The starting design is a 63-residue minibinder that rests a helix and a strand against its target, a pulmonary surfactant-associated protein D-like sequence from Gigantopelta aegis, possibly a single domain. Every structure and outcome here is a computational model's view of the interface, and none comes from an experiment.

Target: MRLNRSNLCIKLFVKRKSLDDARRSCSQTSARLVVLDTEEKNTDVGEYIKGTKDTATYLIGLTDVKEEGRFVWENGKDVVFSNWYNSQPDDNTGKNCVVFFPTTYQWYNYPCTDQKYICEKRF

Starting design: PTKEEFLKLLLDFLLDELEENKEDGEDDDDDIYIMATFNGEKFVISSKKYIYEYIEYLKKQLA

Binder Y33, M35 and T37 form backbone hydrogen bonds with target L12, I10 and L8, pairing the two chains edge to edge. Along the binder's first helix, F6, L9, L10 and F13 cover a patch that includes target C9, K121 and F123. Binder D16, E17 and E20 form salt bridges with target K11, while binder D12 pairs with target K121 and binder D24 with target K15.

Each round makes substitutions in the parent, the best design so far, and is compared with it. Substitutions always refer to the binder.

## Round 1: E17W

How is E17W expected to bind relative to the parent?

Prediction: Binding is likely to be greatly impaired.

Binder E17, on the first helix, forms a salt bridge with target K11. Tryptophan replaces that negative charge with a bulky neutral ring, and the variant cannot be placed on the target with confidence. Lost charge pairing is a plausible cause. The starting design remains the parent.

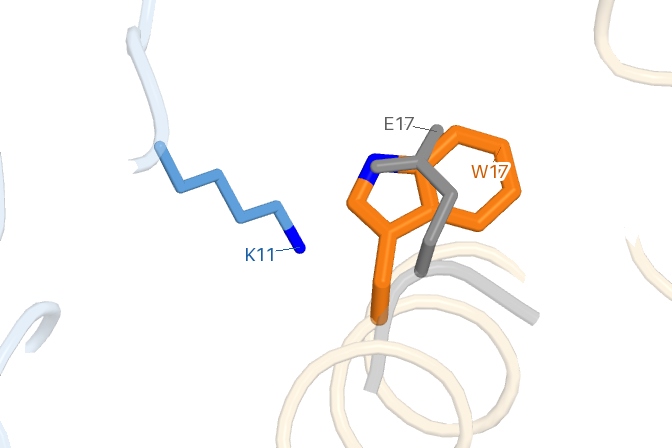
E17W beside target K11, with the variant laid onto the parent's pose, the old side chain in gray, the new one in orange and the target residue in blue. These views use one predicted model apiece and draw its polar contacts as dashes; the text goes by what most predictions agree on, which may be fewer bonds.

## Round 2: L9A

Does L9A leave the predicted affinity unchanged?

Prediction: No, the computed affinity increases.

Alanine at this helix position touches target K121 and F123, as leucine does. Elsewhere, binder F38 gains contact with target F123, while binder F13 loses target C119 and binder D16 loses its salt bridge to target K11. The smaller side chain may let its neighbors settle around the target's aromatic ring. L9A is carried forward in the new parent.

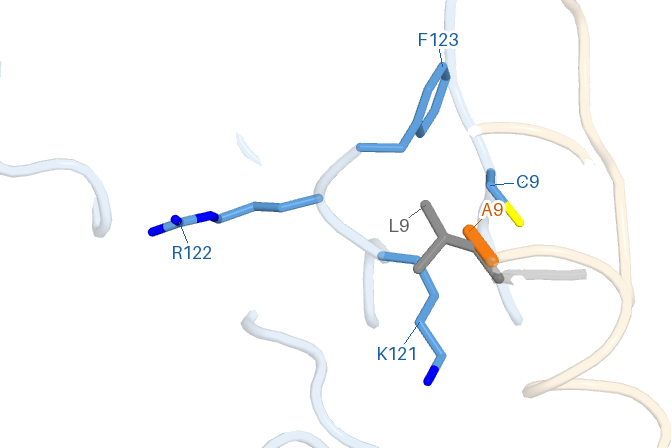
L9A with target C9, K121, R122 and F123.

## Round 3: D12E and S46Y

What is the expected binding outcome of D12E with S46Y?

Prediction: Probably much weaker binding.

On the helix, binder D12 lies against target K121 and pairs with its charge, but the longer glutamate holds no steady contact. In a binder loop, tyrosine reaches target Y48, G51 and T52, where serine has no regular partner. The pose shifts, and binder P1, L10 and F13 lose target F123, C9 and I10, respectively. This round alone cannot separate the two substitutions, and neither is kept.

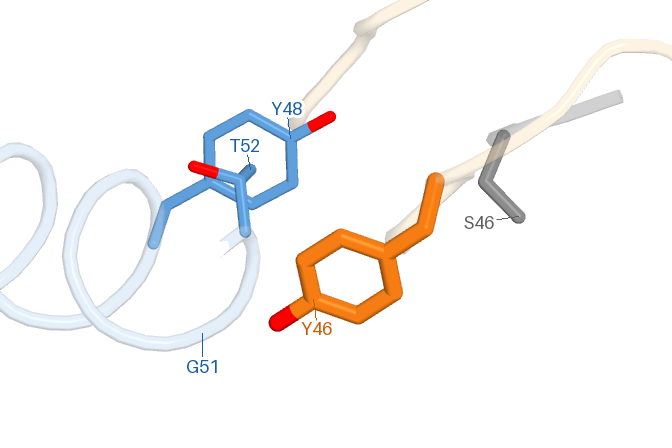
S46Y with target Y48, G51 and T52.

## Round 4: M35F and F38Y

Are M35F and F38Y tolerated without loss of predicted affinity?

Prediction: Yes, with the computed affinity about the same.

On the binder strand, F35 keeps methionine's backbone bond to target I10 and its packing against target I10 and Y48, adding target L8 and D44. Binder F38 rests on target N7 and F123, whereas the more polar tyrosine only grazes target S6 and N7. A gain may offset a loss, or both may matter little. The parent stays.

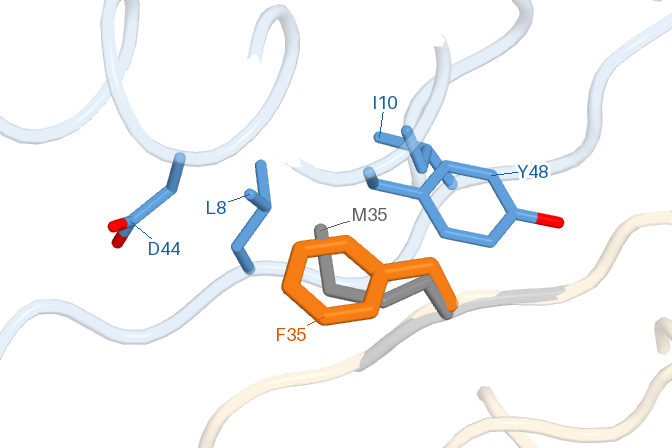
M35F with target L8, I10, D44 and Y48.

## Round 5: M35F and S46Y

How is M35F with S46Y expected to bind relative to the parent?

Prediction: Binding is likely to be severely impaired.

Binder F35 preserves the strand pairing and methionine's packing partners, and also reaches target L12 and T52. Binder Y46, like the serine it replaces, makes no lasting contact here. These contacts do not explain the drop, though S46Y is shared with round 3. Both substitutions are dropped.

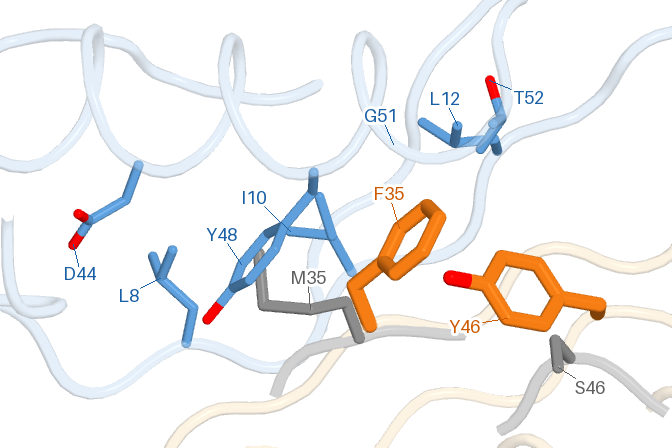
M35F and S46Y with target L8, I10, L12, D44, Y48, G51 and T52.

## Round 6: S46Y

Does S46Y alone leave the predicted affinity intact?

Prediction: No, the computed affinity drops sharply.

Unlike serine, the loop tyrosine lies against target Y48, G51 and T52. Other contacts appear, including a salt bridge from binder D30 to target K15, but binder L10, D12 and F13 lose packing against target C9, K121 and I10. S46Y is thus enough to do the damage and is discarded. Because its variants fare badly whether or not the ring meets the target, the loop itself may accommodate tyrosine poorly.

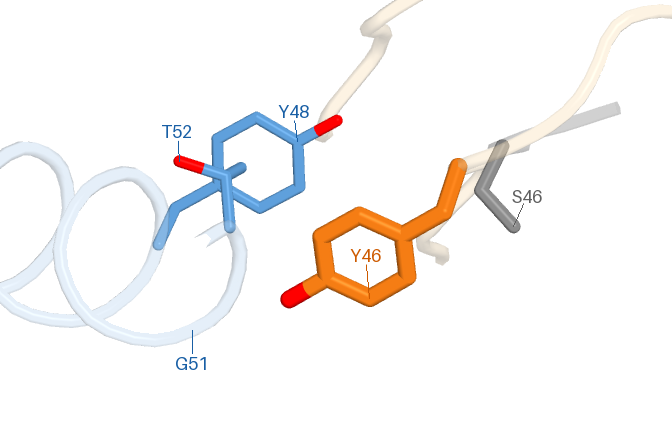
S46Y beside target Y48, G51 and T52.

## Round 7: Y33G

What is the expected binding outcome of Y33G?

Prediction: Probably diminished binding.

In the parent, Y33 sits just before the binder strand and covers target L12, V14 and T52. Glycine keeps the backbone bond to target L12 but has no side chain to cover this largely nonpolar surface. Binder F38 also loses target F123. Lost packing and a more flexible backbone could both contribute. The parent keeps Y33.

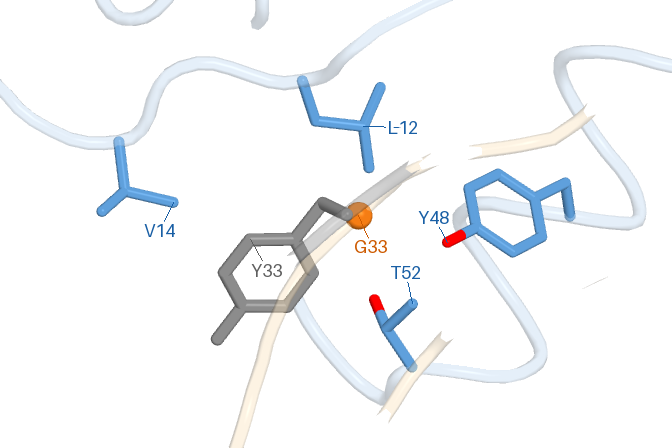
Y33G with target L12, V14, Y48 and T52.

## Round 8: D12E and Y33G

Are D12E and Y33G tolerated without loss of predicted affinity?

Prediction: No, the modelled affinity falls.

This time binder E12 retains the salt bridge to target K121, though its packing moves from that lysine to target T29. Binder G33 again keeps only the backbone bond to target L12. The outcome resembles Y33G alone, suggesting that the missing ring is enough to account for it. Neither substitution is kept.

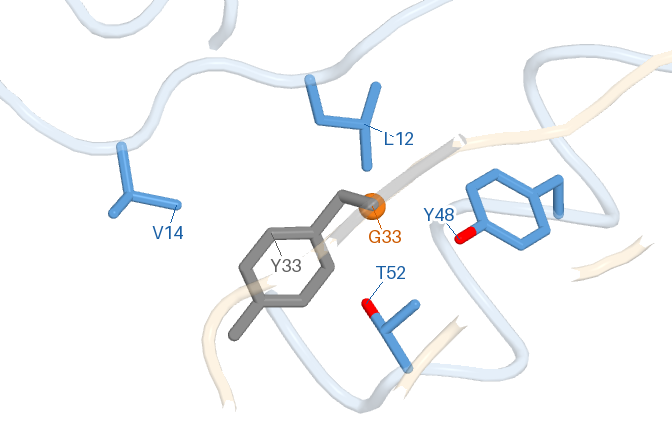
Y33G beside target L12, V14, Y48 and T52.

## Round 9: Y33G and M35F

How is Y33G with M35F expected to bind relative to the parent?

Prediction: Binding is likely to be impaired.

Both binder positions keep their backbone bonds. Phenylalanine adds contact with target L8 and D44, while glycine gives up the packing against target L12, V14 and T52. An aromatic ring farther along the strand apparently cannot replace the one at binder position 33. The parent is unchanged.

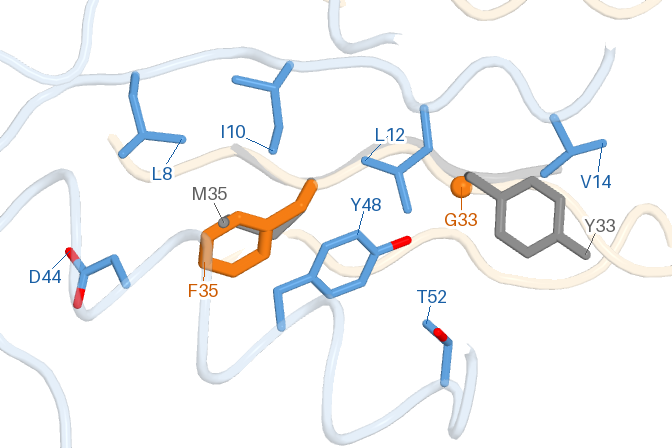
M35F and Y33G with target L8, I10, L12, V14, D44, Y48 and T52.

## Round 10: A9L and M35I

Do A9L and M35I leave the predicted affinity intact?

Prediction: No, the computed affinity falls steeply.

Both positions keep their partners: target K121 and F123 for binder L9, and target I10 and Y48 for binder I35. Binder K42 gains target Y48, but binder I34 loses its hydrogen bond there, and binder D12 and Y33 lose packing against target K121 and V14. A9L undoes an earlier gain, and isoleucine's branch near the backbone may disturb its neighbors, but M35I is not tested alone. Neither is carried forward.

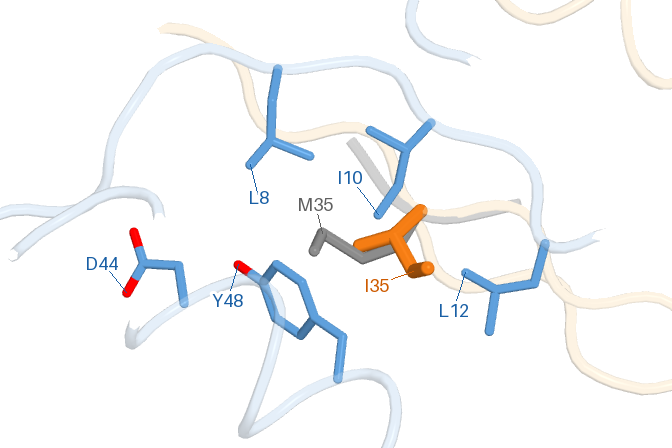
M35I with target L8, I10, L12, D44 and Y48.

## Round 11: E20L

What is the expected binding outcome of E20L?

Prediction: Probably weaker binding.

On the helix, binder E20 forms a salt bridge with target K11. Leucine loses it and only brushes target T29. A hydrophobic side chain with so little to bury may be a poor fit for this polar spot. The parent stays.

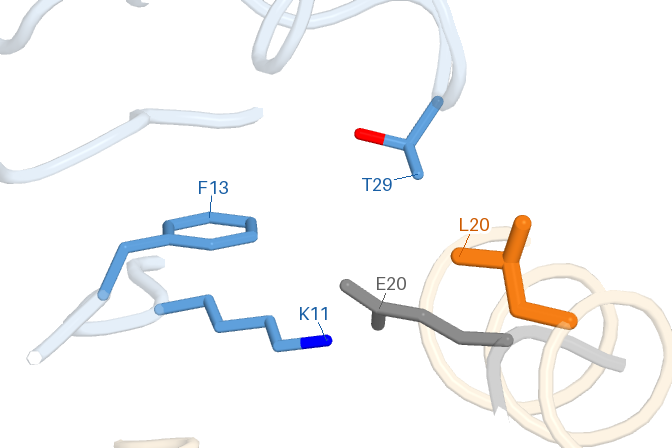
E20L with target K11, F13 and T29.

## Round 12: F6N and E17N

Are F6N and E17N tolerated without loss of predicted affinity?

Prediction: No, a large loss of affinity is expected.

In the parent's helix, F6 lies against target F123 and E17 pairs with target K11. Asparagine offers neither an aromatic surface nor a negative charge, and no reliable bound arrangement emerges. Either loss could be responsible, and both substitutions are discarded.

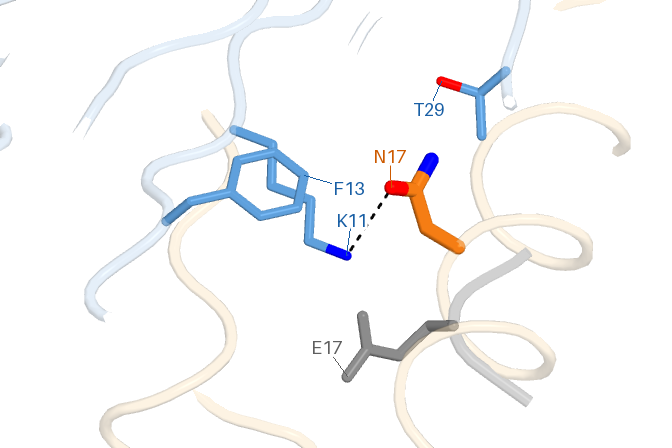
E17N with target K11, F13 and T29.

## Round 13: T37P

How is T37P expected to bind relative to the parent?

Prediction: Binding is likely to be far weaker.

Binder T37 hydrogen-bonds to target S6 and pairs its backbone with target L8. Proline lacks both a hydroxyl and a backbone amide hydrogen, and its ring fits poorly in a paired strand. The variant has no dependable placement on the target, probably because the pairing is disrupted. The parent keeps T37.

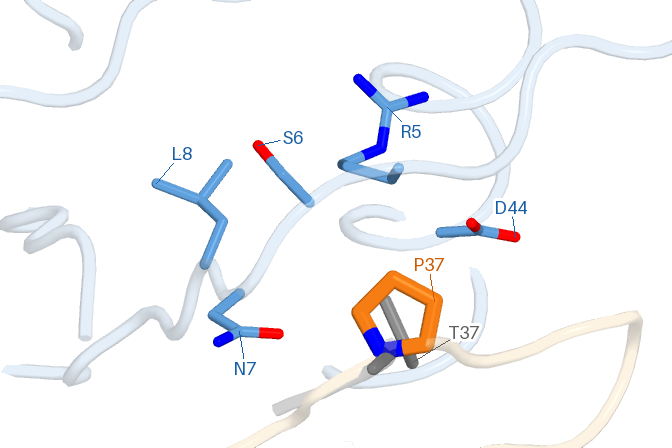
T37P with target R5, S6, N7, L8 and D44.

## Round 14: E17Q and D24L

Do E17Q and D24L leave the predicted affinity intact?

Prediction: No, the modelled affinity drops greatly.

Binder Q17 has nearly glutamate's shape, but makes only a hydrogen bond to target K11 in place of the salt bridge. Binder position 24 has no stable contact in either parent or variant. Packing also rearranges, with binder L10 moving from target C9 to F123. D24L could contribute, but every variant that removes the E17 charge fares badly, suggesting that the charge matters. Neither substitution is kept.

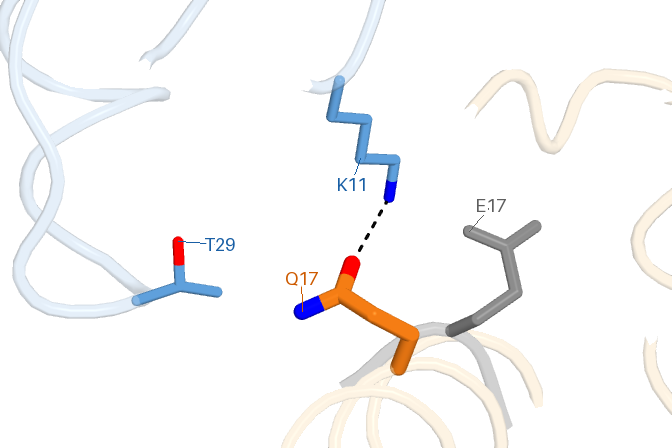
E17Q with target K11 and T29.

## Round 15: G40S and K42L

What is the expected binding outcome of G40S with K42L?

Prediction: Probably about the same binding.

Binder position 40 is in a loop and position 42 is on the second strand. Both only skim target N4, before and after substitution, so they may be too peripheral for these changes to count. The parent is retained.

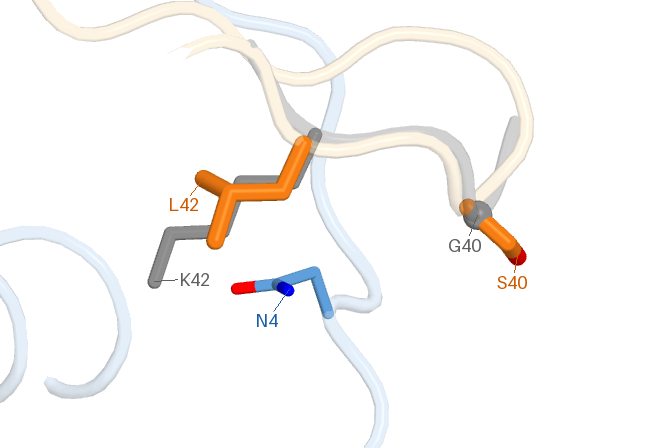
G40S and K42L with target N4.

## Round 16: E5I

Is E5I tolerated without loss of predicted affinity?

Prediction: Yes, with the computed affinity essentially unchanged.

Near the start of the helix, binder E5 scarcely reaches target F123, while isoleucine settles against it. A nonpolar side chain suits that ring, but may add little where other binder residues already surround it. E5I is not carried forward.

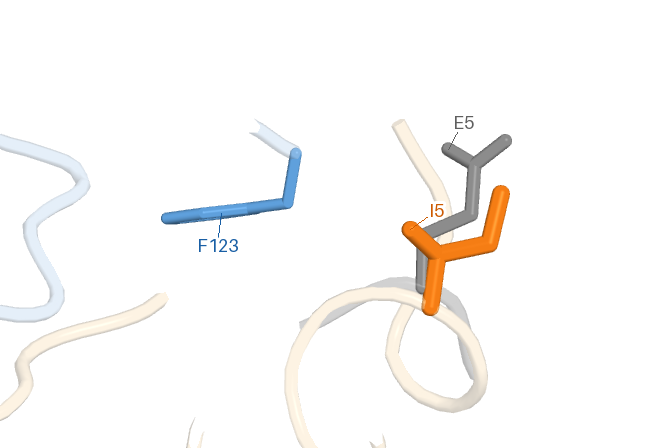
E5I with target F123.

## Round 17: D12E and D16E

How is D12E with D16E expected to bind relative to the parent?

Prediction: Binding is likely to be impaired.

Both helix side chains grow by one carbon and keep their charge. Binder E12 retains the salt bridge to target K121 but stops packing against it. Binder E16 stays on target T29 and adds its own bridge to target K121. The greater flexibility of glutamate may outweigh the added pairing, though neither substitution is isolated. The parent keeps both aspartates.

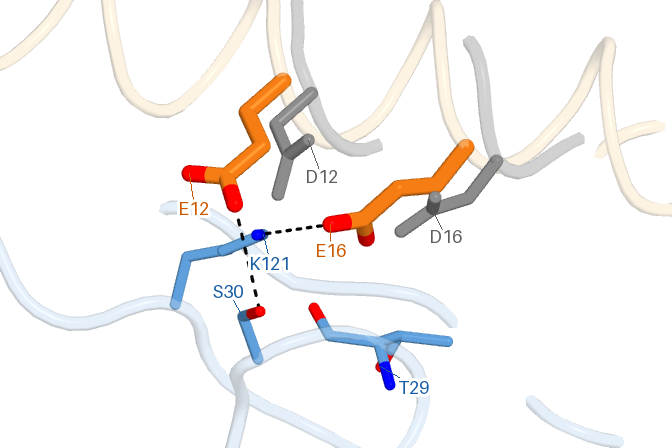
D16E and D12E with target T29, S30 and K121.

## Round 18: F13L and E20K

Do F13L and E20K leave the predicted affinity intact?

Prediction: They do, and the computed affinity even increases.

On the helix, binder F13 packs against target C9, I10, K11, T29, A31 and K121, whereas leucine only lightly meets target C9, I10, K11 and T29. E20K replaces a salt bridge with a positive charge near the equally positive target K11. The contacts do not explain the gain, and neither substitution can be credited alone. Both are carried forward.

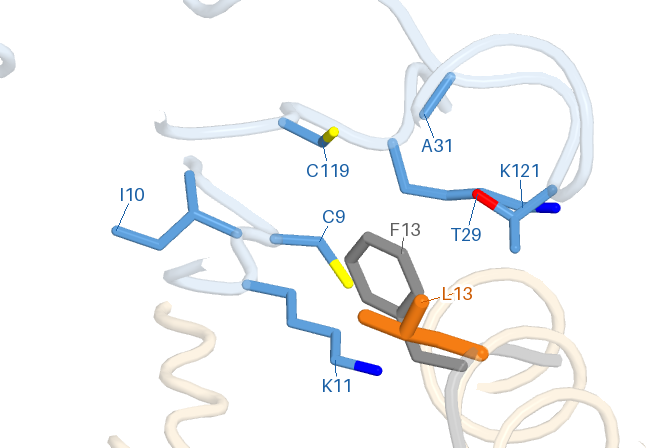
F13L with target C9, I10, K11, T29, A31, C119 and K121.

## What the predictions favor

The best design combines L9A, F13L and E20K. It has a confidently modelled interface and is predicted to bind far better than the starting design.

Final design: PTKEEFLKALLDLLLDELEKNKEDGEDDDDDIYIMATFNGEKFVISSKKYIYEYIEYLKKQLA

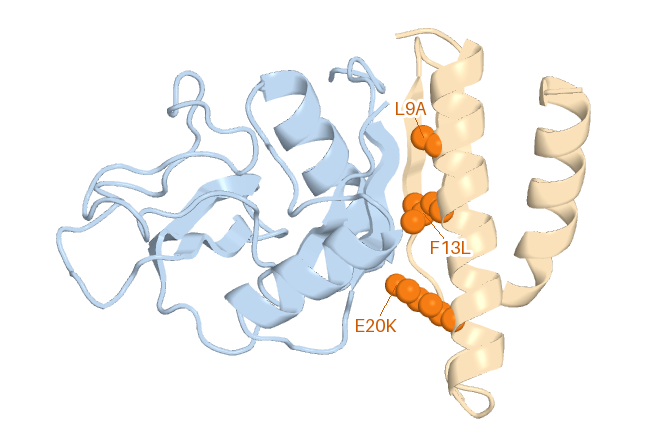
The whole final complex, with the target in pale blue, the binder in pale orange and the side chains changed by L9A, F13L and E20K as orange spheres.

The predictions favor a binder that pairs its backbone with target L8, I10 and L12. Along that stretch of the binder, they favor threonine at 37 for hydrogen bonding and tyrosine at 33 to cover target L12 and V14. Methionine at binder position 35 packs against target I10 and Y48, and phenylalanine appears tolerable there, at least alongside F38Y.

On the binder helix, they favor a negatively charged glutamate at 17 facing target K11 and a small alanine at 9 against target K121 and F123, with nonpolar binder F6 and L10 retained against target F123 and C9. Binder L13 and K20 are supported only as a pair.

They disfavor proline at binder position 37, glycine at 33, tyrosine at 46, leucine at 20, neutral replacements at 17, and lengthening the aspartates at 12 and 16 together. The changes tried at binder positions 5, 40 and 42 make little difference, and added contacts alone are no assurance of better predicted binding.